The target is an RNA-binding S4 domain-containing protein from the Terrabacteria group.

Target sequence: MTVPIRDESIRLGQFLKLANMIDSGAEAKMVIADGEVTVNGEVELRRGRQLRVGDIVTVGGVSVTVATE

Starting minibinder sequence: SRPVEELKRYLREVIRTTSSPDVAKVARSILEALEAGASLQEAFGRALEAGAAFVSAGDPEEAETIIKVIREIIRAAIRLRHQ

Folding the sequences together gives this model.
């Protein structure tokens, strides 16, 4: 399962909103801080983590891949 | 599991209350997959694909309903991880 981005990169918090995995920036911050999010299999605690095409984002065990449009 | 059963209950309510035949069809497809033992990953994929289609079509009520379904699948996934 993939979610396309318009640019070369996107911040993790923005991506979670784009993918409809969270409702707001506040929720993104909380879910990330709680350790529910991994990037390429490693827990990511920074809302500002830059994602690139091909990165795999997992929330609660549900995964999505960053892709091109 | 309790989070998956709660998600199924939510989907049944969406099917019962929605005025959109297209939303009902998607919700039923997801519900039937879950009843057949599909993973939350598969349910998420179906909901995400449908959400993109409804957003593109420009019907805000359909898009909003499916976005809520996506959110409930993620919440169920988080809850399931913690059991």
């Amino acid at each position: 399962m993939t979610v396309p981005i318009r640019d070369e990169s996107i911040r993790l918090g923005q991506f979670l909103k784009l993918a409809n995995m969270i409702d707001s920036g506040a929720e993104a911050k909380m879910v990330i801080a709680d350790g529910e999010v991994t990037v390429n299999g490693e827990v990511e605690l920074r809302r500002g983590r830059q994602l690139r095409v091909g990165d795999i984002v997992t929330v609660g065990g549900v995964s999505v891949t960053v892709a091109t449009e | 599991s309790r989070p998956v059963e709660e998600l199924k209950r939510y989907l049944r309510e969406v099917i019962r209350t929605t005025s959109s035949p297209d939303v009902a069809k998607v919700a039923r497809s997801i519900l039937e997959a879950l009843e057949a033992g599909a993973s939350l990953q598969e349910a998420f994929g179906r909901a995400l694909e449908a959400g993109a289609a409804f957003v593109s079509a420009g019907d805000p009520e359909e898009a909003e309903t499916i976005i809520k379904v996506i959110r409930e699948i993620i919440r169920a996934a988080i809850r399931l991880r913690h059991q």

Every structure and outcome described here is a computational prediction, not a measurement.

## Trial 1: R81T

The replacement R81T, in the binder's helix 4, ranks far worse than the starting design, which remains the running best. Arg81 forms a salt bridge with the target's Glu36 and rests against its Gly60, both in loops. With threonine, the binder has no reliably predicted position on the target. A short, neutral side chain probably cannot supply the reach and charge needed to pair with that glutamate.

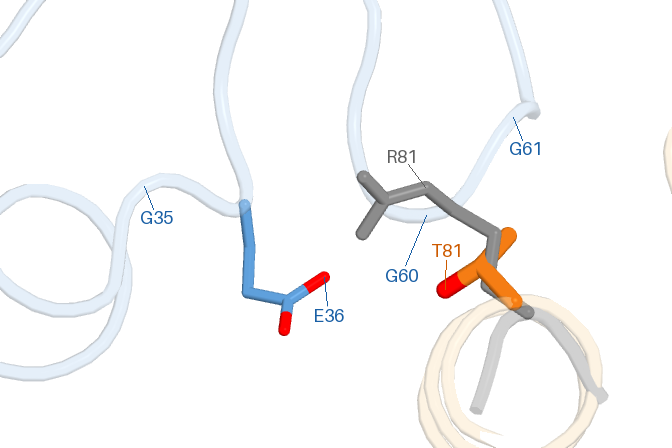
R81T overlaid on the earlier pose, with the old side chain in gray, the new one in orange, and target residues Gly35, Glu36, Gly60 and Gly61 in blue. Each close-up shows one of several predicted models, with close polar atoms joined by dashes; only those that persist from model to model count as bonds in the text.

## Trial 2: I78R

One turn back along helix 4, I78R also ranks far worse. The binder's Ile78 lies against the target's Val59 and Glu36, whereas the arginine variant yields no convincing complex. Arginine might look like a partner for the glutamate, but the result suggests that nonpolar packing against the valine matters more here.

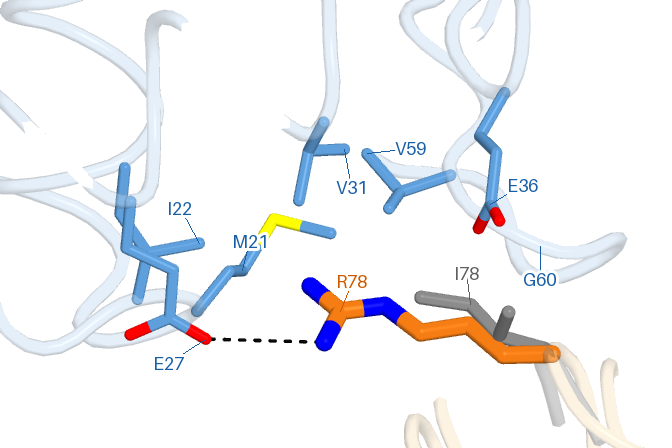
I78R among target residues including Met21, Val31, Glu36 and Val59.

## Trial 3: F44R

With F44R in helix 3, the design ranks far worse than the running best. The binder's Phe44 covers a hydrophobic patch formed by the target's Met21, Val62 and Val64. Arginine leaves the binding mode uncertain, plausibly because it removes a broad nonpolar ring and puts a charge among side chains that cannot compensate for it.

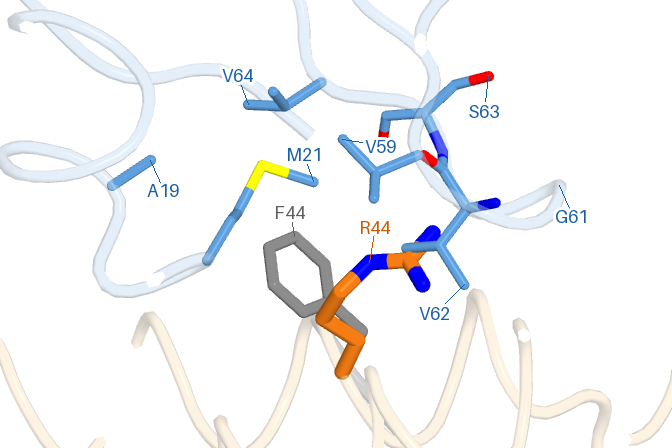
F44R superimposed on the earlier pose, near target residues including Met21, Val62 and Val64.

## Trial 4: G51H

G51H, further along helix 3, ranks far better and becomes the running best. The binder's Gly51 has no consistent contact with the target, and His51 only grazes the target's Asn20. Elsewhere, the binder's Ile74 gains a contact with the target's Val59.

These modest changes hardly explain so large a gain. Glycine is very flexible and tends to destabilize helices, so replacing it may steady helix 3 and the interface residues it carries.

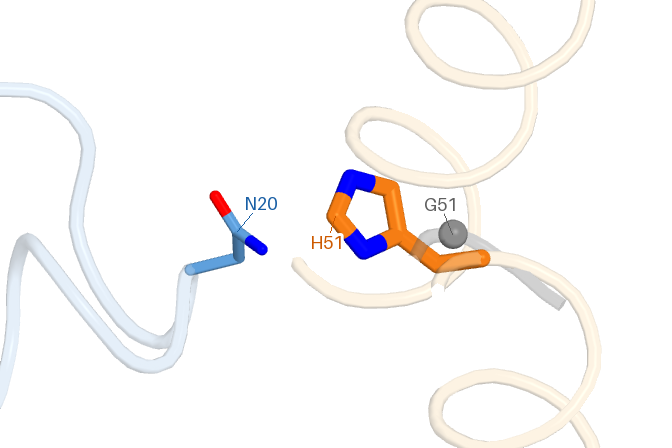
G51H beside the target's Asn20.

## Trial 5: Q41S

Added to the design carrying His51, Q41S ranks far worse. Gln41, in the binder's helix 3, leans on Ser63 in a target strand and hydrogen-bonds to its backbone. The serine variant cannot be placed with confidence. Serine can form hydrogen bonds too, but it is probably too short to reach that backbone.

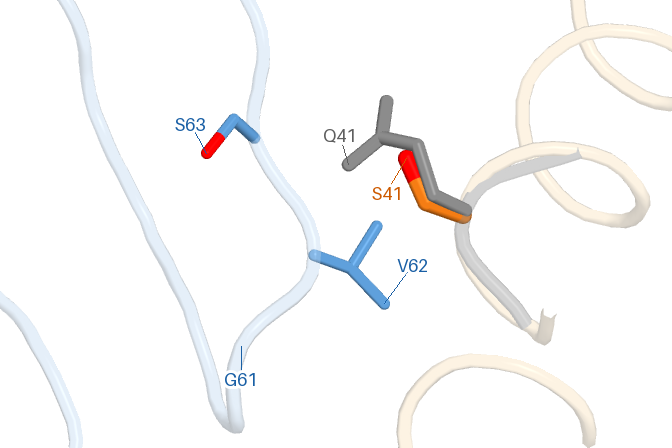
Q41S laid onto the earlier pose, with the target's Gly61, Val62 and Ser63.

## Trial 6: R75A

R75A, in helix 4, leaves the ranking about the same and is not carried forward. The binder's Arg75 makes a salt bridge with the target's Asp23, while alanine has no lasting contact. The bridge appears dispensable, perhaps because the binder's Arg71 can pair with the same aspartate. Comparison with R81T shows that salt bridges in one modelled interface need not be equally valuable.

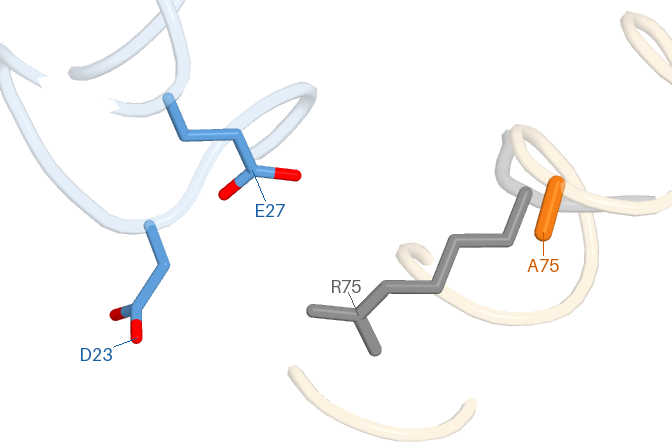
R75A with the target's Asp23 and Glu27.

## Trial 7: H51T

Back in helix 3, H51T ranks about level with the running best, so His51 stays. Threonine, like histidine, only brushes the target's Asn20. That two such different side chains serve similarly suggests that the earlier gain comes more from removing glycine than from any interaction specific to histidine.

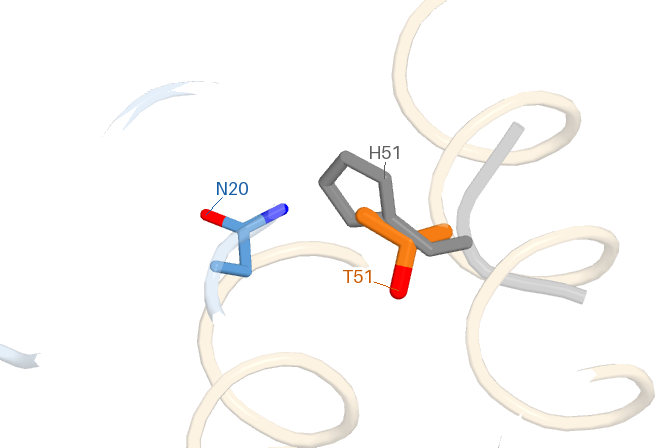
H51T next to the target's Asn20.

## Trial 8: I74V

The replacement I74V, in helix 4, ranks better and joins G51H in the running best. The binder's Ile74 touches the target's Met21, Val59 and Val62; valine, smaller by one carbon, keeps the first two. Meanwhile, the binder's Arg71 gains packing against the target's Ile22, and the binder's Ala77 against the target's Val62. The smaller side chain may let the helix settle more closely while preserving hydrophobic contact.

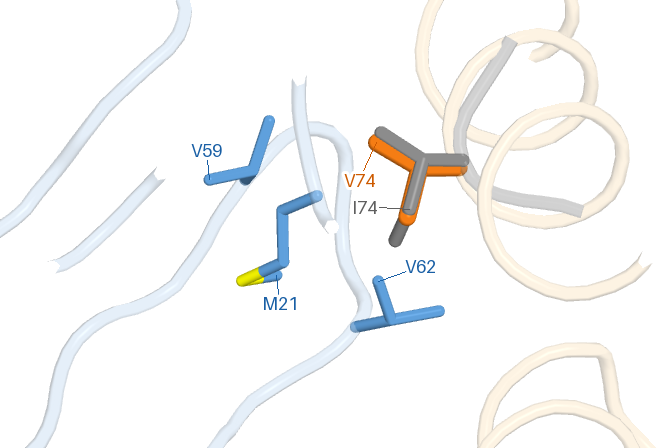
I74V facing the target's Met21, Val59 and Val62.

## Trial 9: A77K

A77K, also in helix 4, ranks far worse and is dropped. The binder's Ala77 sits against the target's Gly60 and Val62. Lysine instead forms salt bridges with the target's Asp23 and Glu27, with the binder in a different pose. The original arrangement likely has no room for a long side chain here, and the new salt bridges do not seem to make up for leaving it.

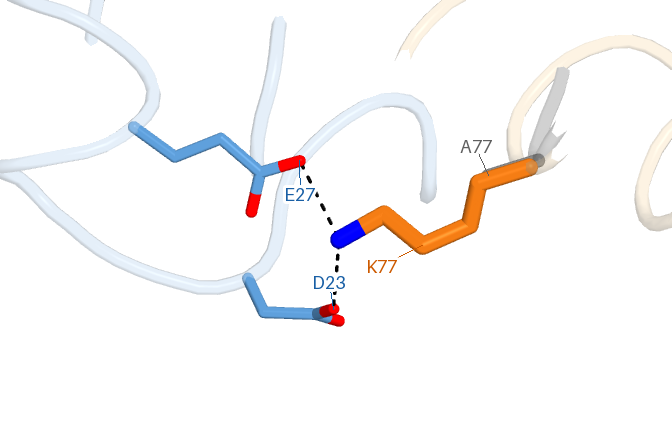
A77K with the old binder laid onto the new pose, beside the target's Asp23 and Glu27.

## Trial 10: L40V

The design with L40V in helix 3 ranks worse, so Leu40 is retained. Leucine makes only marginal contact with the target's Val62. Valine packs against it more fully, but the binder's neighboring Gln41 loses its packing on the target's Ser63. Valine branches close to the backbone and suits helices less well, which may disturb how that glutamine is presented.

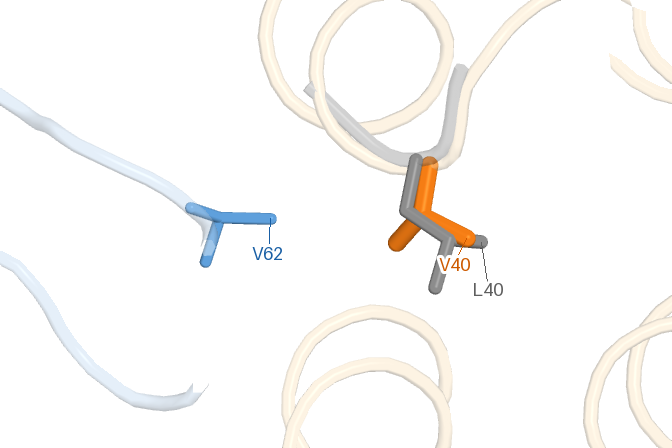
L40V near the target's Val62.

## Trial 11: A33Q

A33Q, in helix 2, makes little difference to the ranking and is not kept. Neither alanine nor glutamine has a persistent contact with the target. Both are comfortable in helices, so an exchange away from the interface plausibly has little to alter.

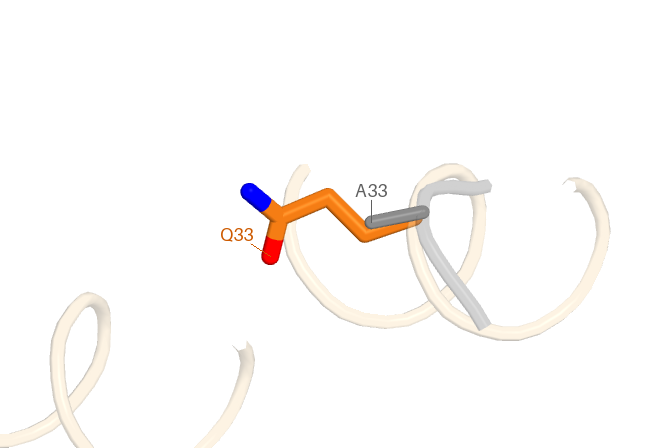
A33Q, with no target residue close enough to be drawn.

## Trial 12: I70M

In helix 4, I70M ranks better and is carried forward with G51H and I74V. Both isoleucine and methionine lie against the target's Asn20, and the contact changes occur elsewhere. The binder's Gln41 and Phe44 gain contact with the target's Met1, and the binder's Leu48 with the target's Val3. The binder's Glu49 and Ala77 lose contact with the target's Met1 and Val62, respectively.

Methionine is unbranched and flexible, so it may adapt to the target loop in a way that seats helix 3 better against the target's first strand.

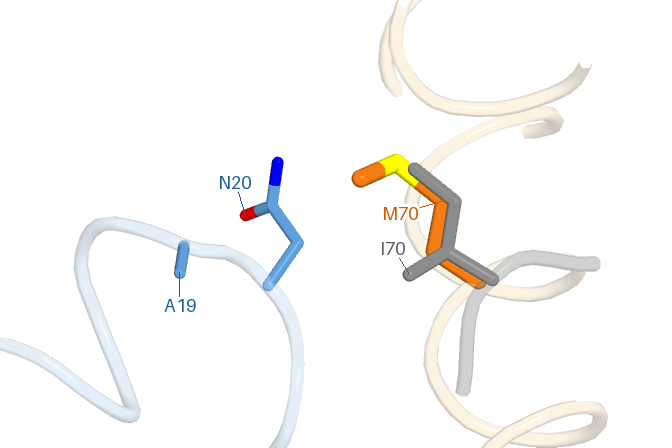
I70M alongside the target's Ala19 and Asn20.

## Trial 13: A77V

Against this new running best, A77V ranks far worse. The binder's Ala77 rests on the target's Gly60, and with valine no dependable pose emerges. Glycine has no side chain, so helix 4 approaches the target backbone directly here. The poor results for both nonpolar valine and charged lysine point to size as the likely constraint.

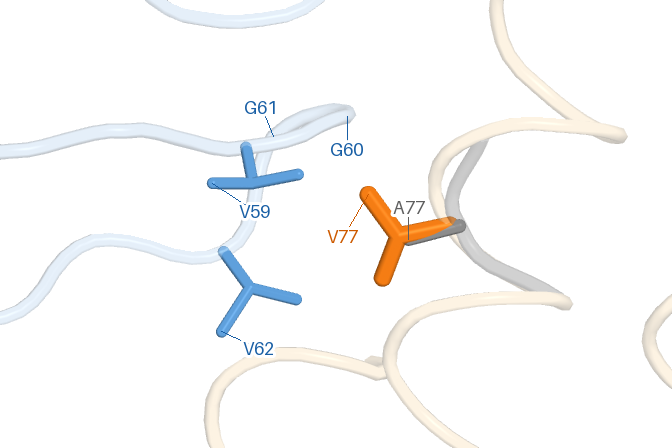
A77V overlaid on the earlier pose, with the target's Val59, Gly60, Gly61 and Val62.

## Trial 14: F44Y

F44Y ranks about the same, and the running best keeps Phe44 in helix 3. Tyrosine preserves the ring's contacts with the target's Met1, Met21, Val62 and Val64 and adds a hydrogen bond to the backbone of the target's Ala19. A backbone-to-backbone hydrogen bond also appears between the binder's Arg71 and the target's Asn20. The cost of taking the tyrosine hydroxyl out of water may offset these additions.

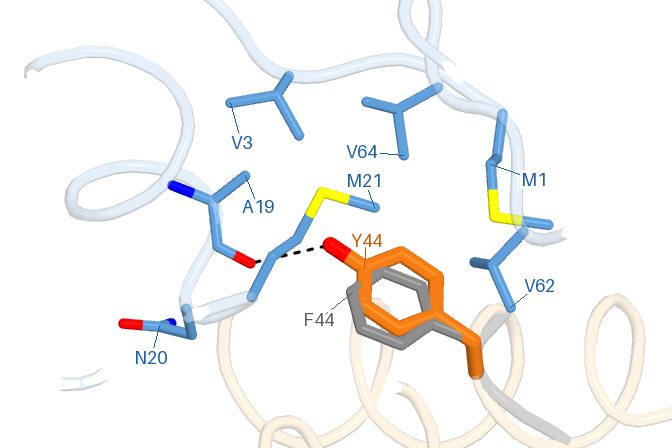
F44Y among target residues including Met1, Ala19, Met21, Val62 and Val64.

## Trial 15: F44K

At the same position, F44K ranks far worse. Phenylalanine nestles among the target's Met1, Met21, Val62 and Val64, while the lysine variant has no well-defined placement. Together with the arginine and tyrosine results, this suggests that the patch accepts an aromatic ring but not a flexible, positively charged side chain.

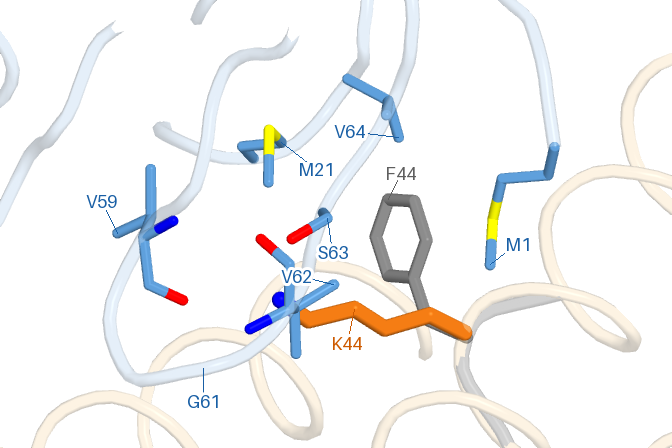
F44K superimposed on the earlier pose, near target residues including Met1, Met21, Val62 and Val64.

## Trial 16: L40F

The ranking is essentially unchanged by L40F in helix 3, and Leu40 stays. Despite its larger size, phenylalanine only skims the target's Val62, as leucine does. This peripheral position seems to tolerate bulk, consistent with the idea that valine's drawback is its branching near the backbone.

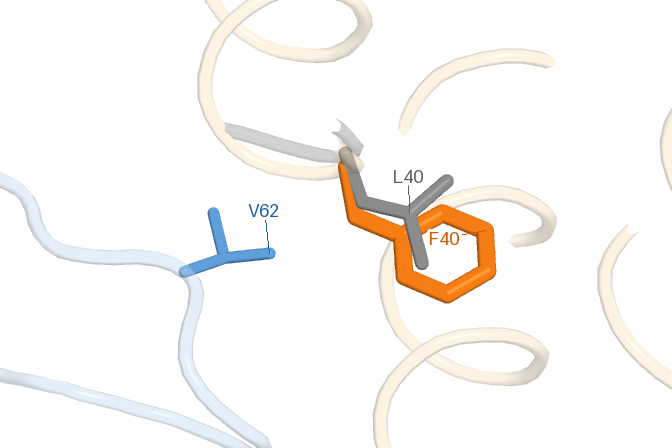
L40F beside the target's Val62.

## Trial 17: G45A

G45A, in helix 3, ranks on a par with the running best and is not adopted. The added methyl group turns a glancing contact with the target's Met1 into fuller packing, with no evident benefit. Replacing a helical glycine therefore does not always help, and the contacts do not explain why binder positions 45 and 51 respond differently.

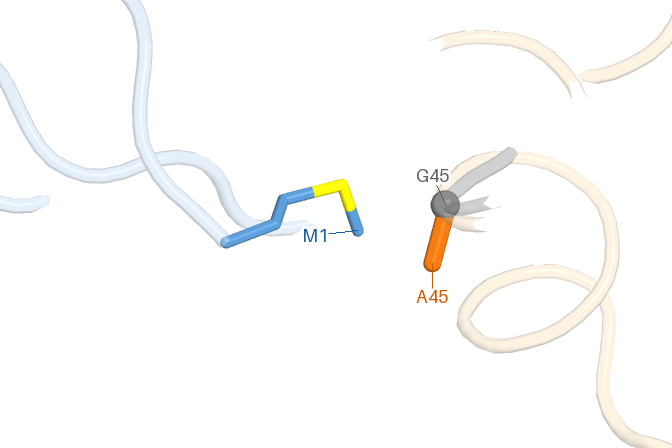
G45A next to the target's Met1.

## Trial 18: V74W

With V74W in helix 4, the design ranks far worse, so Val74 remains. Tryptophan keeps valine's contacts with the target's Met21 and Val59 and also reaches its Val62. However, the binder's Phe44 loses contact with the target's Met21, and the binder's Arg71 no longer lies against the target's Ile22. The large ring probably wedges the surfaces apart, which fits the order at this position: valine, then isoleucine, then tryptophan.

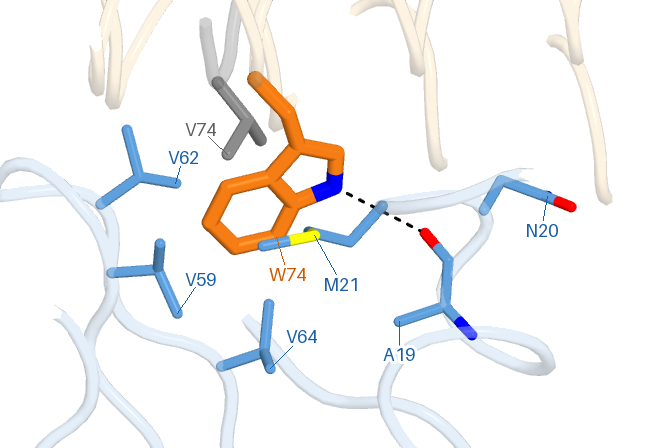
V74W among target residues including Met21, Val59 and Val62.

## The resulting design

The overall best is the design from trial 12, which carries G51H, I70M and I74V. It ranks far better than the start, and its interface is predicted with confidence.

Final sequence: SRPVEELKRYLREVIRTTSSPDVAKVARSILEALEAGASLQEAFGRALEAHAAFVSAGDPEEAETIIKVMREIVRAAIRLRHQ

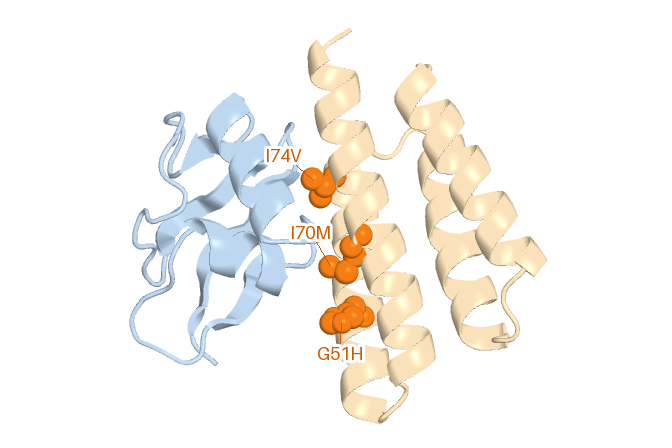
The whole final complex, with the target in pale blue, the binder in pale orange, and the side chains that differ from the start as orange spheres.

## What the predictions favor

The predictions favor a closely fitted hydrophobic center, presented by binder helices 3 and 4 to the target's Met21, Val59, Val62 and Val64. On the binder, this means phenylalanine or tyrosine at 44, a compact valine at 74, a small alanine at 77 and a nonpolar isoleucine at 78. Near the target's Asn20, methionine is preferred to isoleucine at binder position 70, and histidine or threonine to glycine at 51.

Around this center, they favor long polar side chains: the binder's Gln41 reaches the backbone of the target's Ser63, and the binder's Arg81 pairs with the target's Glu36. The binder's Leu48, Ile67, Arg71 and His82 also contact the target, though no trial tests their importance. Its Arg75 appears replaceable.

The replacements to avoid in the binder are those that put positive charge at 44 or 78, add bulk at 74 or 77, shorten the side chain at 41 or 81, or place valine at 40. An added contact does not by itself improve predicted binding, and the preferred side chains appear to be those that let the rest of the interface fit.